Fitting a Helical Minibinder to a Head-Tail Connector Protein

A methionine, flexible and nonpolar, sits among serines and leucines on a helix of the target, the head-tail connector protein from Acidaminococcus. A 93-residue minibinder faced this site with its second and third helices.

Target sequence: MELKDFKNYLHIDDDLTDDDALIQDLMKAAREYIENSTGKAWTENDGSSLMVTCAKLLVNHWYSDRTLVSKSNVQEFNHSITSMLRLIEMSDAYPEKAVNGT

Starting binder: SNLITYDELKSKVDDLLSKVPGTNPRYEELIYEIASLTHSFMVAAHDYRDDPDDRRFYGILFDAHIIVLIEALKDVGVDPDEADELGEILRAQ

Modelled complex:
């Protein structure tokens, strides 16, 4: 999971580095949130994956300030994140977390 | 408008899943939930397209849900080329 890929997703130029540390902290938080919620170890495959897509949505939500989301949009967003987490949890494509994810 | 309806999207997902025997019913339920959300965000991206912030927000959600839907269909054993064809139909909206 690369900082440049998340900056591209957030529409932030590579040379604008003011928020790099924040975005990296959010990326770490998203990975931990997904691992703890699913019991699956973070795994990156080439191209698109459920984990990477879920993490990008989480980082975008936390970075973009919650003033852009209405109450109904928040509920739909939360429903989509929950559904994605359940898909990841049930997927055979991701290894189980060895220490805490069983 | 010219957008695919939810019933049309569901019919395409039904057709794909009908070719895959013995899928987990709970996983299929989640696939249909993702399909419903994909359609909802497609409509929102279209309806709010004149506001640049809304267009970007709903466009991101729509694109992400296409990816998740197609990957989930591949996970249950849908032919990757057929799943990708659905993805291209959705991206053309």
């Amino acid at each position: 999971m690369e900082l440049k890929d998340f900056k591209n997703y957030l529409h932030i130029d590579d040379d604008l580095t003011d928020d790099d540390a924040l975005i990296q902290d959010l990326m770490k938080a998203a990975r931990e949130y997904i691992e703890n919620s699913t019991g699956k170890a973070w795994t990156e495959n080439d191209g698109s994956s459920l984990m990477v897509t879920c993490a990008k949505l989480l980082v975008n939500h936390w970075y973009s300030d919650r003033t852009l989301v209405s109450k109904s949009n928040v509920q739909e967003f939360n429903h989509s994140i929950t559904s994605m987490l359940r898909l990841i949890e049930m997927s055979d494509a991701y290894p189980e977390k060895a220490v805490n994810g069983t | 408008s010219n957008l695919i309806t939810y019933d049309e999207l569901k019919s395409k997902v039904d057709d794909l899943l009908s070719k895959v025997p013995g899928t987990n019913p709970r996983y299929e339920e989640l696939i249909y939930e993702i399909a419903s959300l994909t359609h909802s965000f497609m409509v929102a991206a279209h309806d709010y397209r004149d506001d640049p912030d809304d267009r970007r927000f709903y466009g991101i959600l729509f694109d992400a849900h296409i990816i998740v839907l197609i990957e989930a269909l591949k996970d249950v054993g849908v032919d990757p080329d057929e799943a990708d064809e659905l993805g291209e139909i959705l991206r053309a909206q």

All structures and binding effects described here came from computation rather than measurement. Each candidate was made by mutating the reference, meaning the best binder so far.

The first candidate, Val68Ala, shortened a third-helix residue that rested on target Thr53 and Met84. Benchmarked against the reference, it ranked lower for predicted binding. Alanine still reached Met84 but lost Thr53, suggesting that valine's branches filled useful space.

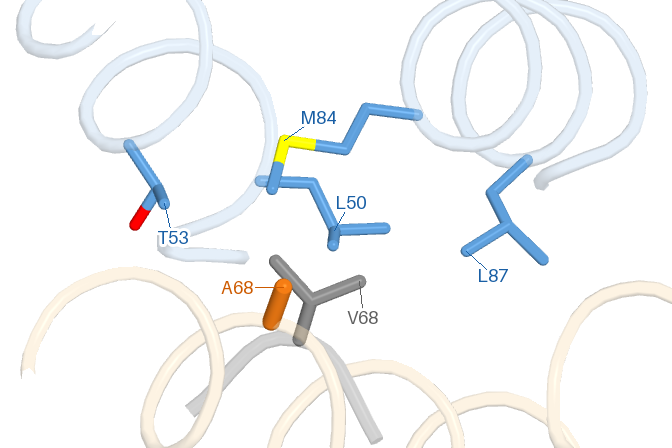
Val68Ala near target Thr53 and Met84, with the old side chain gray, the new one orange and target residues blue. Only one of the repeated predictions is pictured each time, with dashes for its possible hydrogen bonds; the text follows the consensus of the predictions, so the two can differ.

Leu37Arg replaced a second-helix leucine lying against target His79 and Ser80. Predicted affinity was maintained, and the reference stayed. Arginine touched the same residues, its long stem probably standing in for leucine.

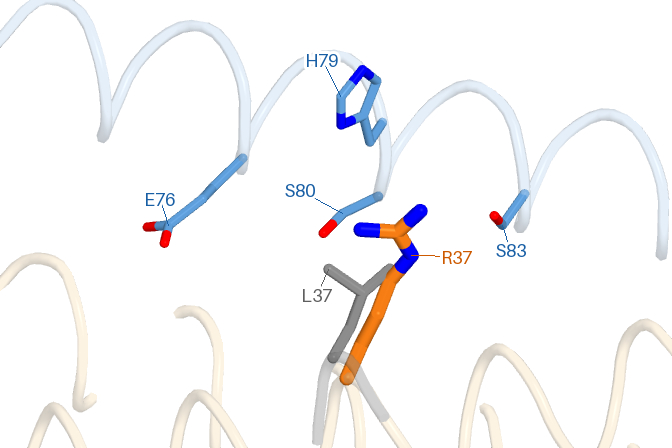
Leu37Arg beside target Glu76, His79, Ser80 and Ser83.

Gly59Arg added a side chain at a third-helix position with no consistent target contact. The variant was predicted to bind about as well and was not kept. Arginine found no lasting partner either, and the separation of binder Ile60 from target Tyr9 had no apparent cost.

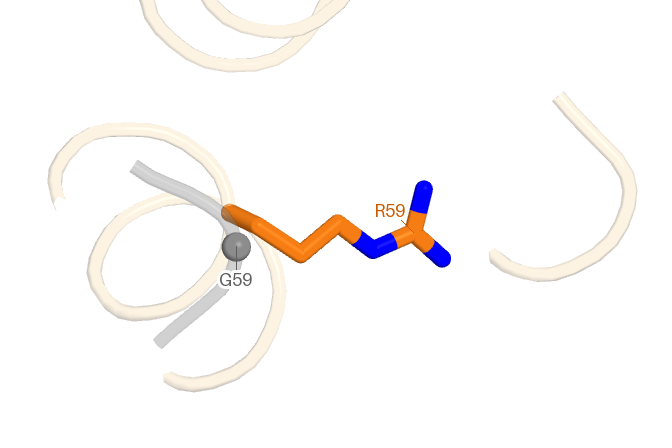
Gly59Arg, with no target residue near enough to draw.

His65Leu removed a polar third-helix ring that lay on target Ser80 and Met84. The modelled interaction was weaker than that of the reference. The complex could not be placed reliably, so new contacts were unknown, but leucine may have lacked the shape or polarity needed beside a serine.

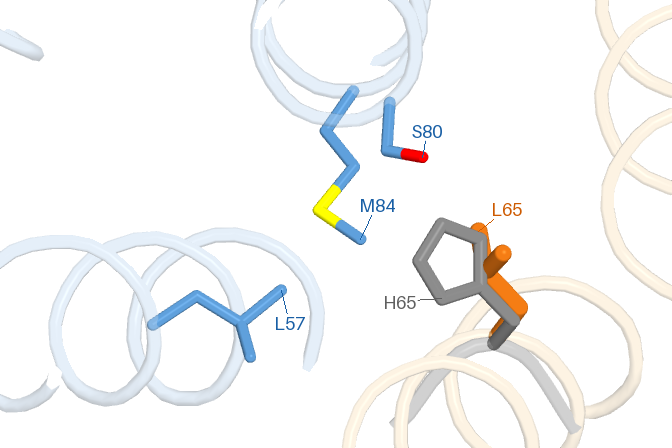
His65Leu with target Leu57, Ser80 and Met84.

Ala64Val/Ile67Tyr enlarged two third-helix residues: an alanine against target Leu57 and an isoleucine grazing target Thr53. Taken together, the mutations appeared to disfavor predicted binding strongly. No dependable arrangement emerged. Crowding was plausible, although this pair alone could not show which mutation was responsible.

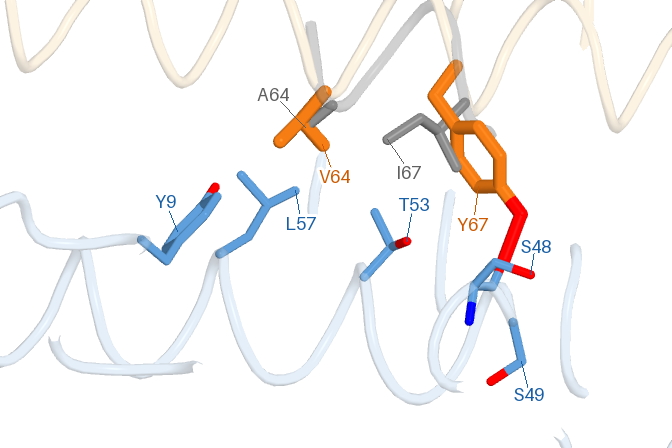
Ala64Val/Ile67Tyr near target Ser49, Thr53 and Leu57.

Leu61Tyr/Ala72Ile altered third-helix residues touching target Phe77 and Leu87, respectively. It ranked level with the reference for predicted binding and was set aside. Both contacts survived, binder Tyr61 also reached target Leu57, and binder Glu71 traded contact with target Ser49 for a hydrogen bond to Ser48. The extra bulk seemed to fit without net benefit.

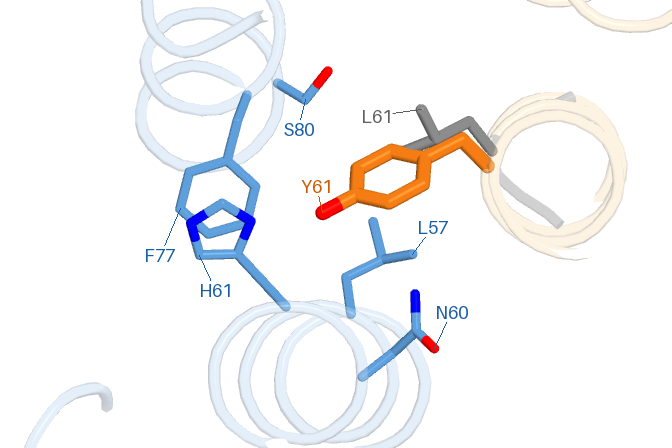
Leu61Tyr among target Leu57, Asn60 and Phe77.

Tyr27Phe/His65Met changed a second-helix tyrosine lying on target Leu87 and Met90, along with the histidine on target Ser80 and Met84. Computed affinity decreased sharply. The binder's placement was too uncertain to read contacts from. The earlier His65Leu result cast suspicion on losing the histidine, though neither mutation was isolated here.

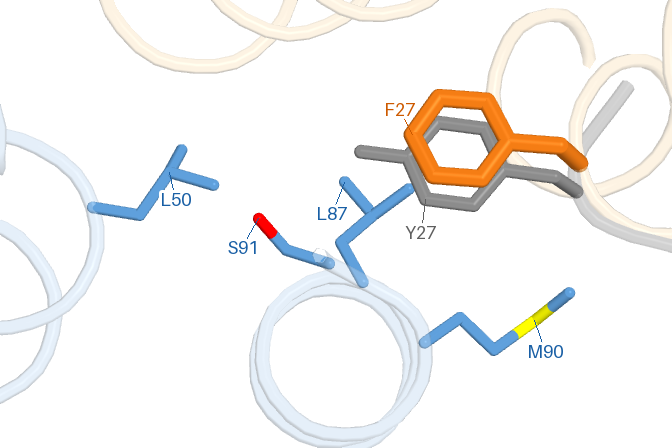
Tyr27Phe beside target Leu87, Met90 and Ser91.

Ile67Tyr next appeared alone, replacing the isoleucine that skimmed target Thr53. The variant was predicted to bind worse. Tyrosine touched and hydrogen-bonded to target Ser49, while target Leu50 switched from binder Glu71 to Val68. These contacts did not readily explain the loss. Because Ala64Val/Ile67Tyr had fared worse still, valine at binder position 64 had probably added its own penalty.

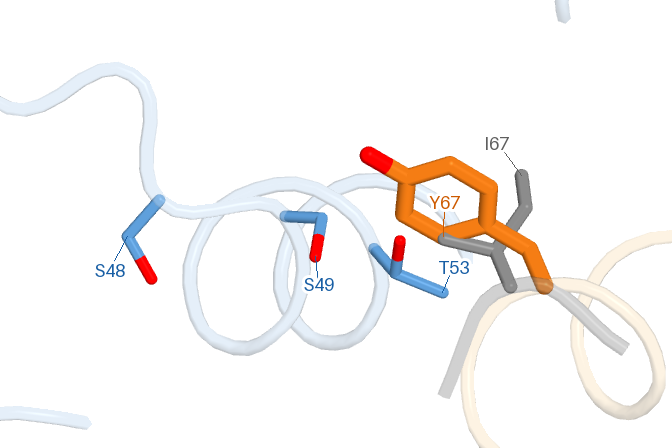
Ile67Tyr with target Ser48, Ser49 and Thr53.

Leu37Glu/Ala72Thr put polar groups where leucine had met target His79 and Ser80 and alanine had met target Leu87. The modelled interaction matched that of the reference, which was retained. Glutamate stayed against His79 and hydrogen-bonded to Ser80, and threonine still touched Leu87. Both binder positions thus seemed tolerant of varied chemistry.

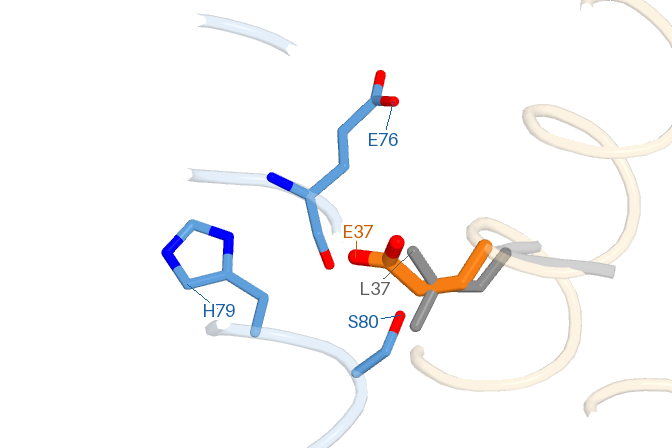
Leu37Glu near target Glu76, His79 and Ser80.

Ile60Tyr/His65Tyr replaced the third-helix isoleucine touching target Tyr9 and the histidine over target Ser80 and Met84. As a pair, they appeared to disfavor computed binding. No trustworthy geometry was obtained, and the effects could not be separated, but the result was consistent with a preference for histidine at binder position 65.

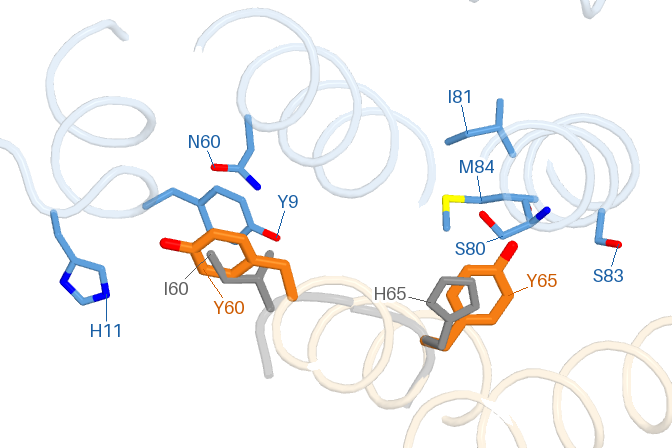
Ile60Tyr/His65Tyr with target Tyr9, His11, Ser80 and Met84.

Asp54Glu/Glu82Asp lengthened an acidic side chain in the third helix and shortened one in the fourth. Neither had held a target contact. The candidate ranked higher for predicted binding and became the reference. Binder Glu54 now hydrogen-bonded to target Asn73, while binder Asp82 remained unengaged. Nearby, binder Phe57 met target Phe77, and binder Tyr58 hydrogen-bonded to target Glu76. Glutamate's extra reach was a plausible cause, although it was not tested alone.

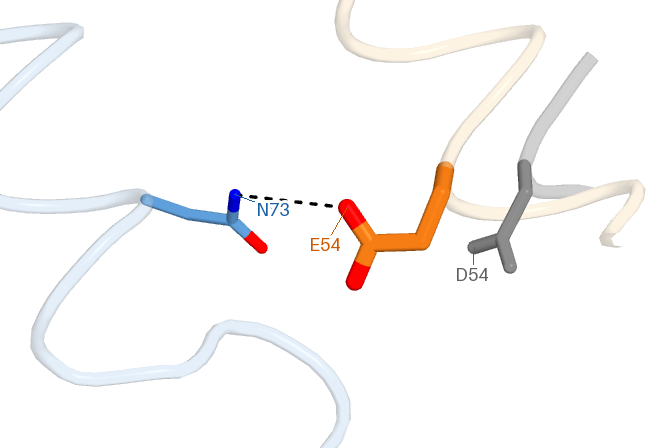
Asp54Glu beside target Asn73.

Asp75Gln replaced a third-helix aspartate that hydrogen-bonded to target Ser91. Predicted affinity increased greatly, and the mutation was carried forward. Glutamine preserved that bond, formed another with target Tyr94 and lay against target Ala93. Longer, uncharged and able both to donate and to accept hydrogen bonds, it probably suited this target loop better than a short carboxylate.

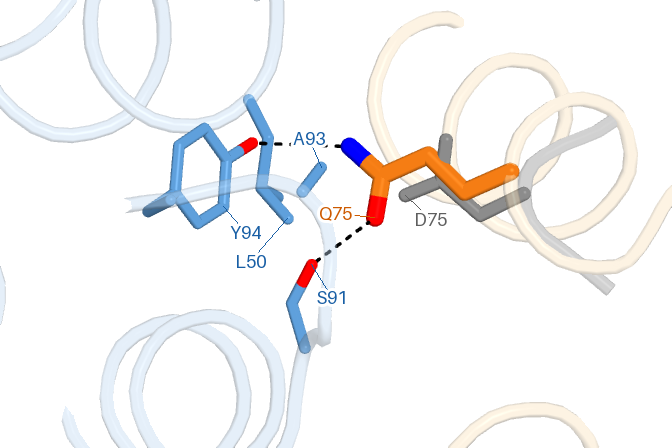
Asp75Gln with target Leu50, Ser91, Ala93 and Tyr94.

Tyr27Leu/Ile60Gln exchanged the ring now covering target Leu87, Met90 and Ser91, and an isoleucine that only brushed target Tyr9, Leu57 and Asn60. The variant was predicted to bind far worse. Leucine held only Met90. Glutamine hydrogen-bonded to Asn60, but the bond from binder Glu54 to target Asn73 disappeared. Lost aromatic coverage may have contributed, though either mutation could have been responsible.

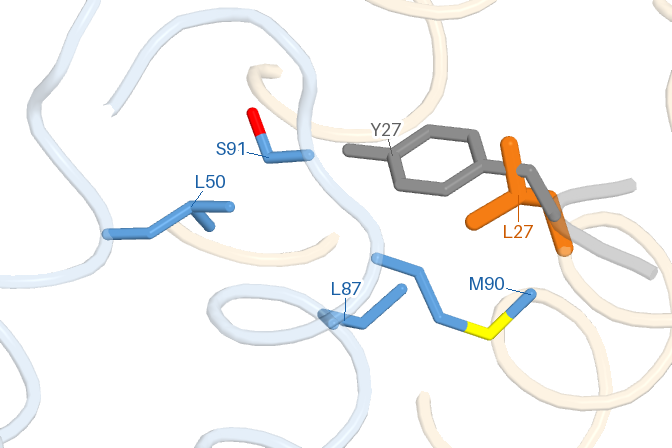
Tyr27Leu near target Leu87, Met90 and Ser91.

His46Asp changed a second-helix residue that had no regular partner on the target. The computed interaction matched that of the reference, and the mutation was not adopted. Aspartate was equally unengaged, which probably explained the neutral result.

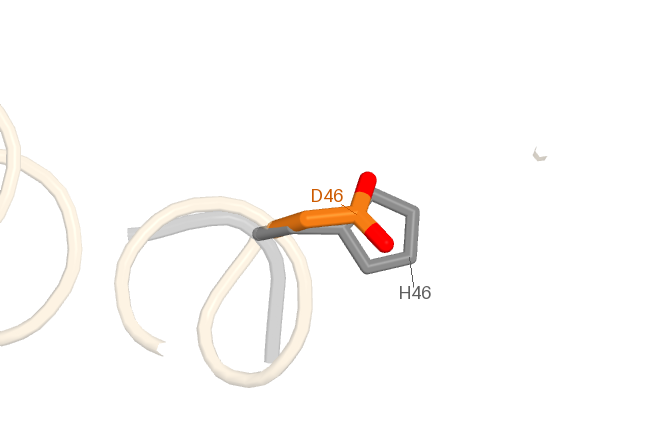
His46Asp, with no target residue within drawing range.

Ile34Tyr/Glu54Thr enlarged a second-helix residue seated on target Ser83 and Leu87 and shortened the glutamate bonded to target Asn73. Together they appeared to disfavor predicted binding heavily. The model gave no reliable placement. Tyrosine might have crowded the target helix, threonine might have fallen short of Asn73, or both.

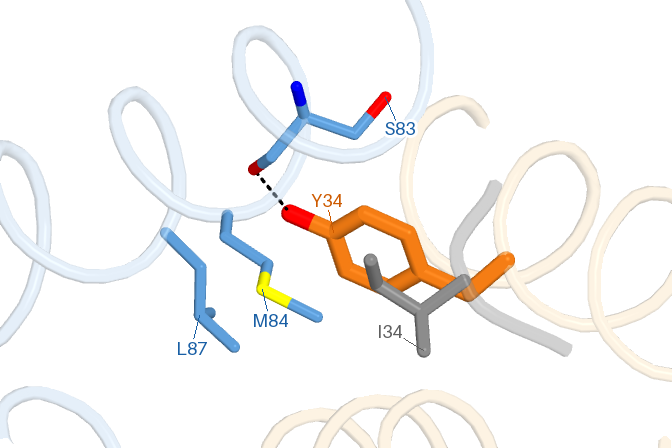
Ile34Tyr beside target Ser83, Met84 and Leu87.

Tyr27Phe/Ile34Ala removed the hydroxyl from the ring on target Leu87, Met90 and Ser91, and trimmed the isoleucine on target Ser83 and Leu87. It ranked above the reference for predicted binding and replaced it. Phenylalanine kept the ring's contacts, while alanine only grazed isoleucine's former partners. Binder His65 gained a hydrogen bond to target Ser80, although binder Glu33, Phe41 and Ala72 lost contacts with target Ser83, Glu76 and Leu87, respectively. Less bulk may have let the helices settle differently, but neither mutation could be credited alone. Phenylalanine's acceptance here also pointed to His65Met as the likelier liability in Tyr27Phe/His65Met.

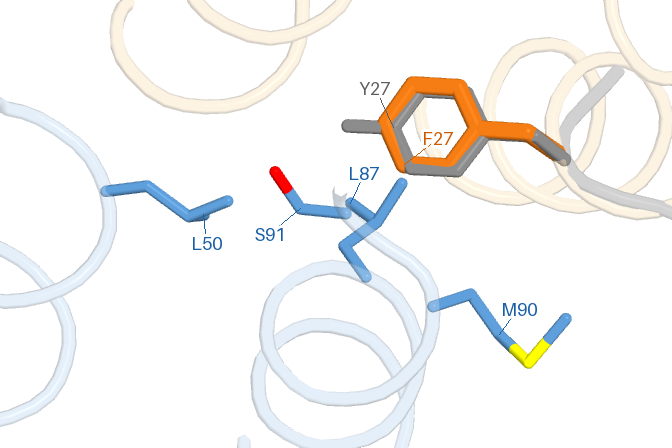
Tyr27Phe with target Leu50, Leu87, Met90 and Ser91.

This candidate was the best overall. Carrying Tyr27Phe/Ile34Ala/Asp54Glu/Asp75Gln/Glu82Asp, it ranked far above the starting binder for predicted binding, and its interface was modelled with confidence.

Final binder: SNLITYDELKSKVDDLLSKVPGTNPRFEELIYEAASLTHSFMVAAHDYRDDPDERRFYGILFDAHIIVLIEALKQVGVDPDDADELGEILRAQ

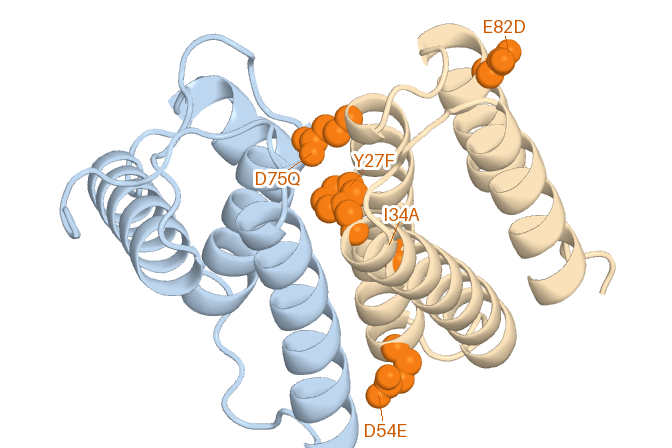
The final complex, with the target pale blue, the binder pale orange and side chains that differ from the start as orange spheres.

Against this target, the predictions favored a nonpolar core with well-placed polar partners. On the binder, that meant an aromatic ring at position 27 and leucine at 30 over target Leu87 and Met90, valine at 68 against target Thr53 and Met84, and alanine at 64 beside target Leu57. The favored polar residues were histidine at 65 for target Ser80, glutamate at 54 for target Asn73 and, most clearly, glutamine at 75 for the target loop bearing Ser91 and Tyr94.

Binder positions 37, 46, 59, 61 and 72 accepted the replacements tried without predicted gain. The predictions argued against replacing binder His65, shrinking Val68 or placing tyrosine at 67. Less certainly, because the evidence came from paired mutations, they also discouraged added bulk at 34 or 64 and loss of the ring at 27.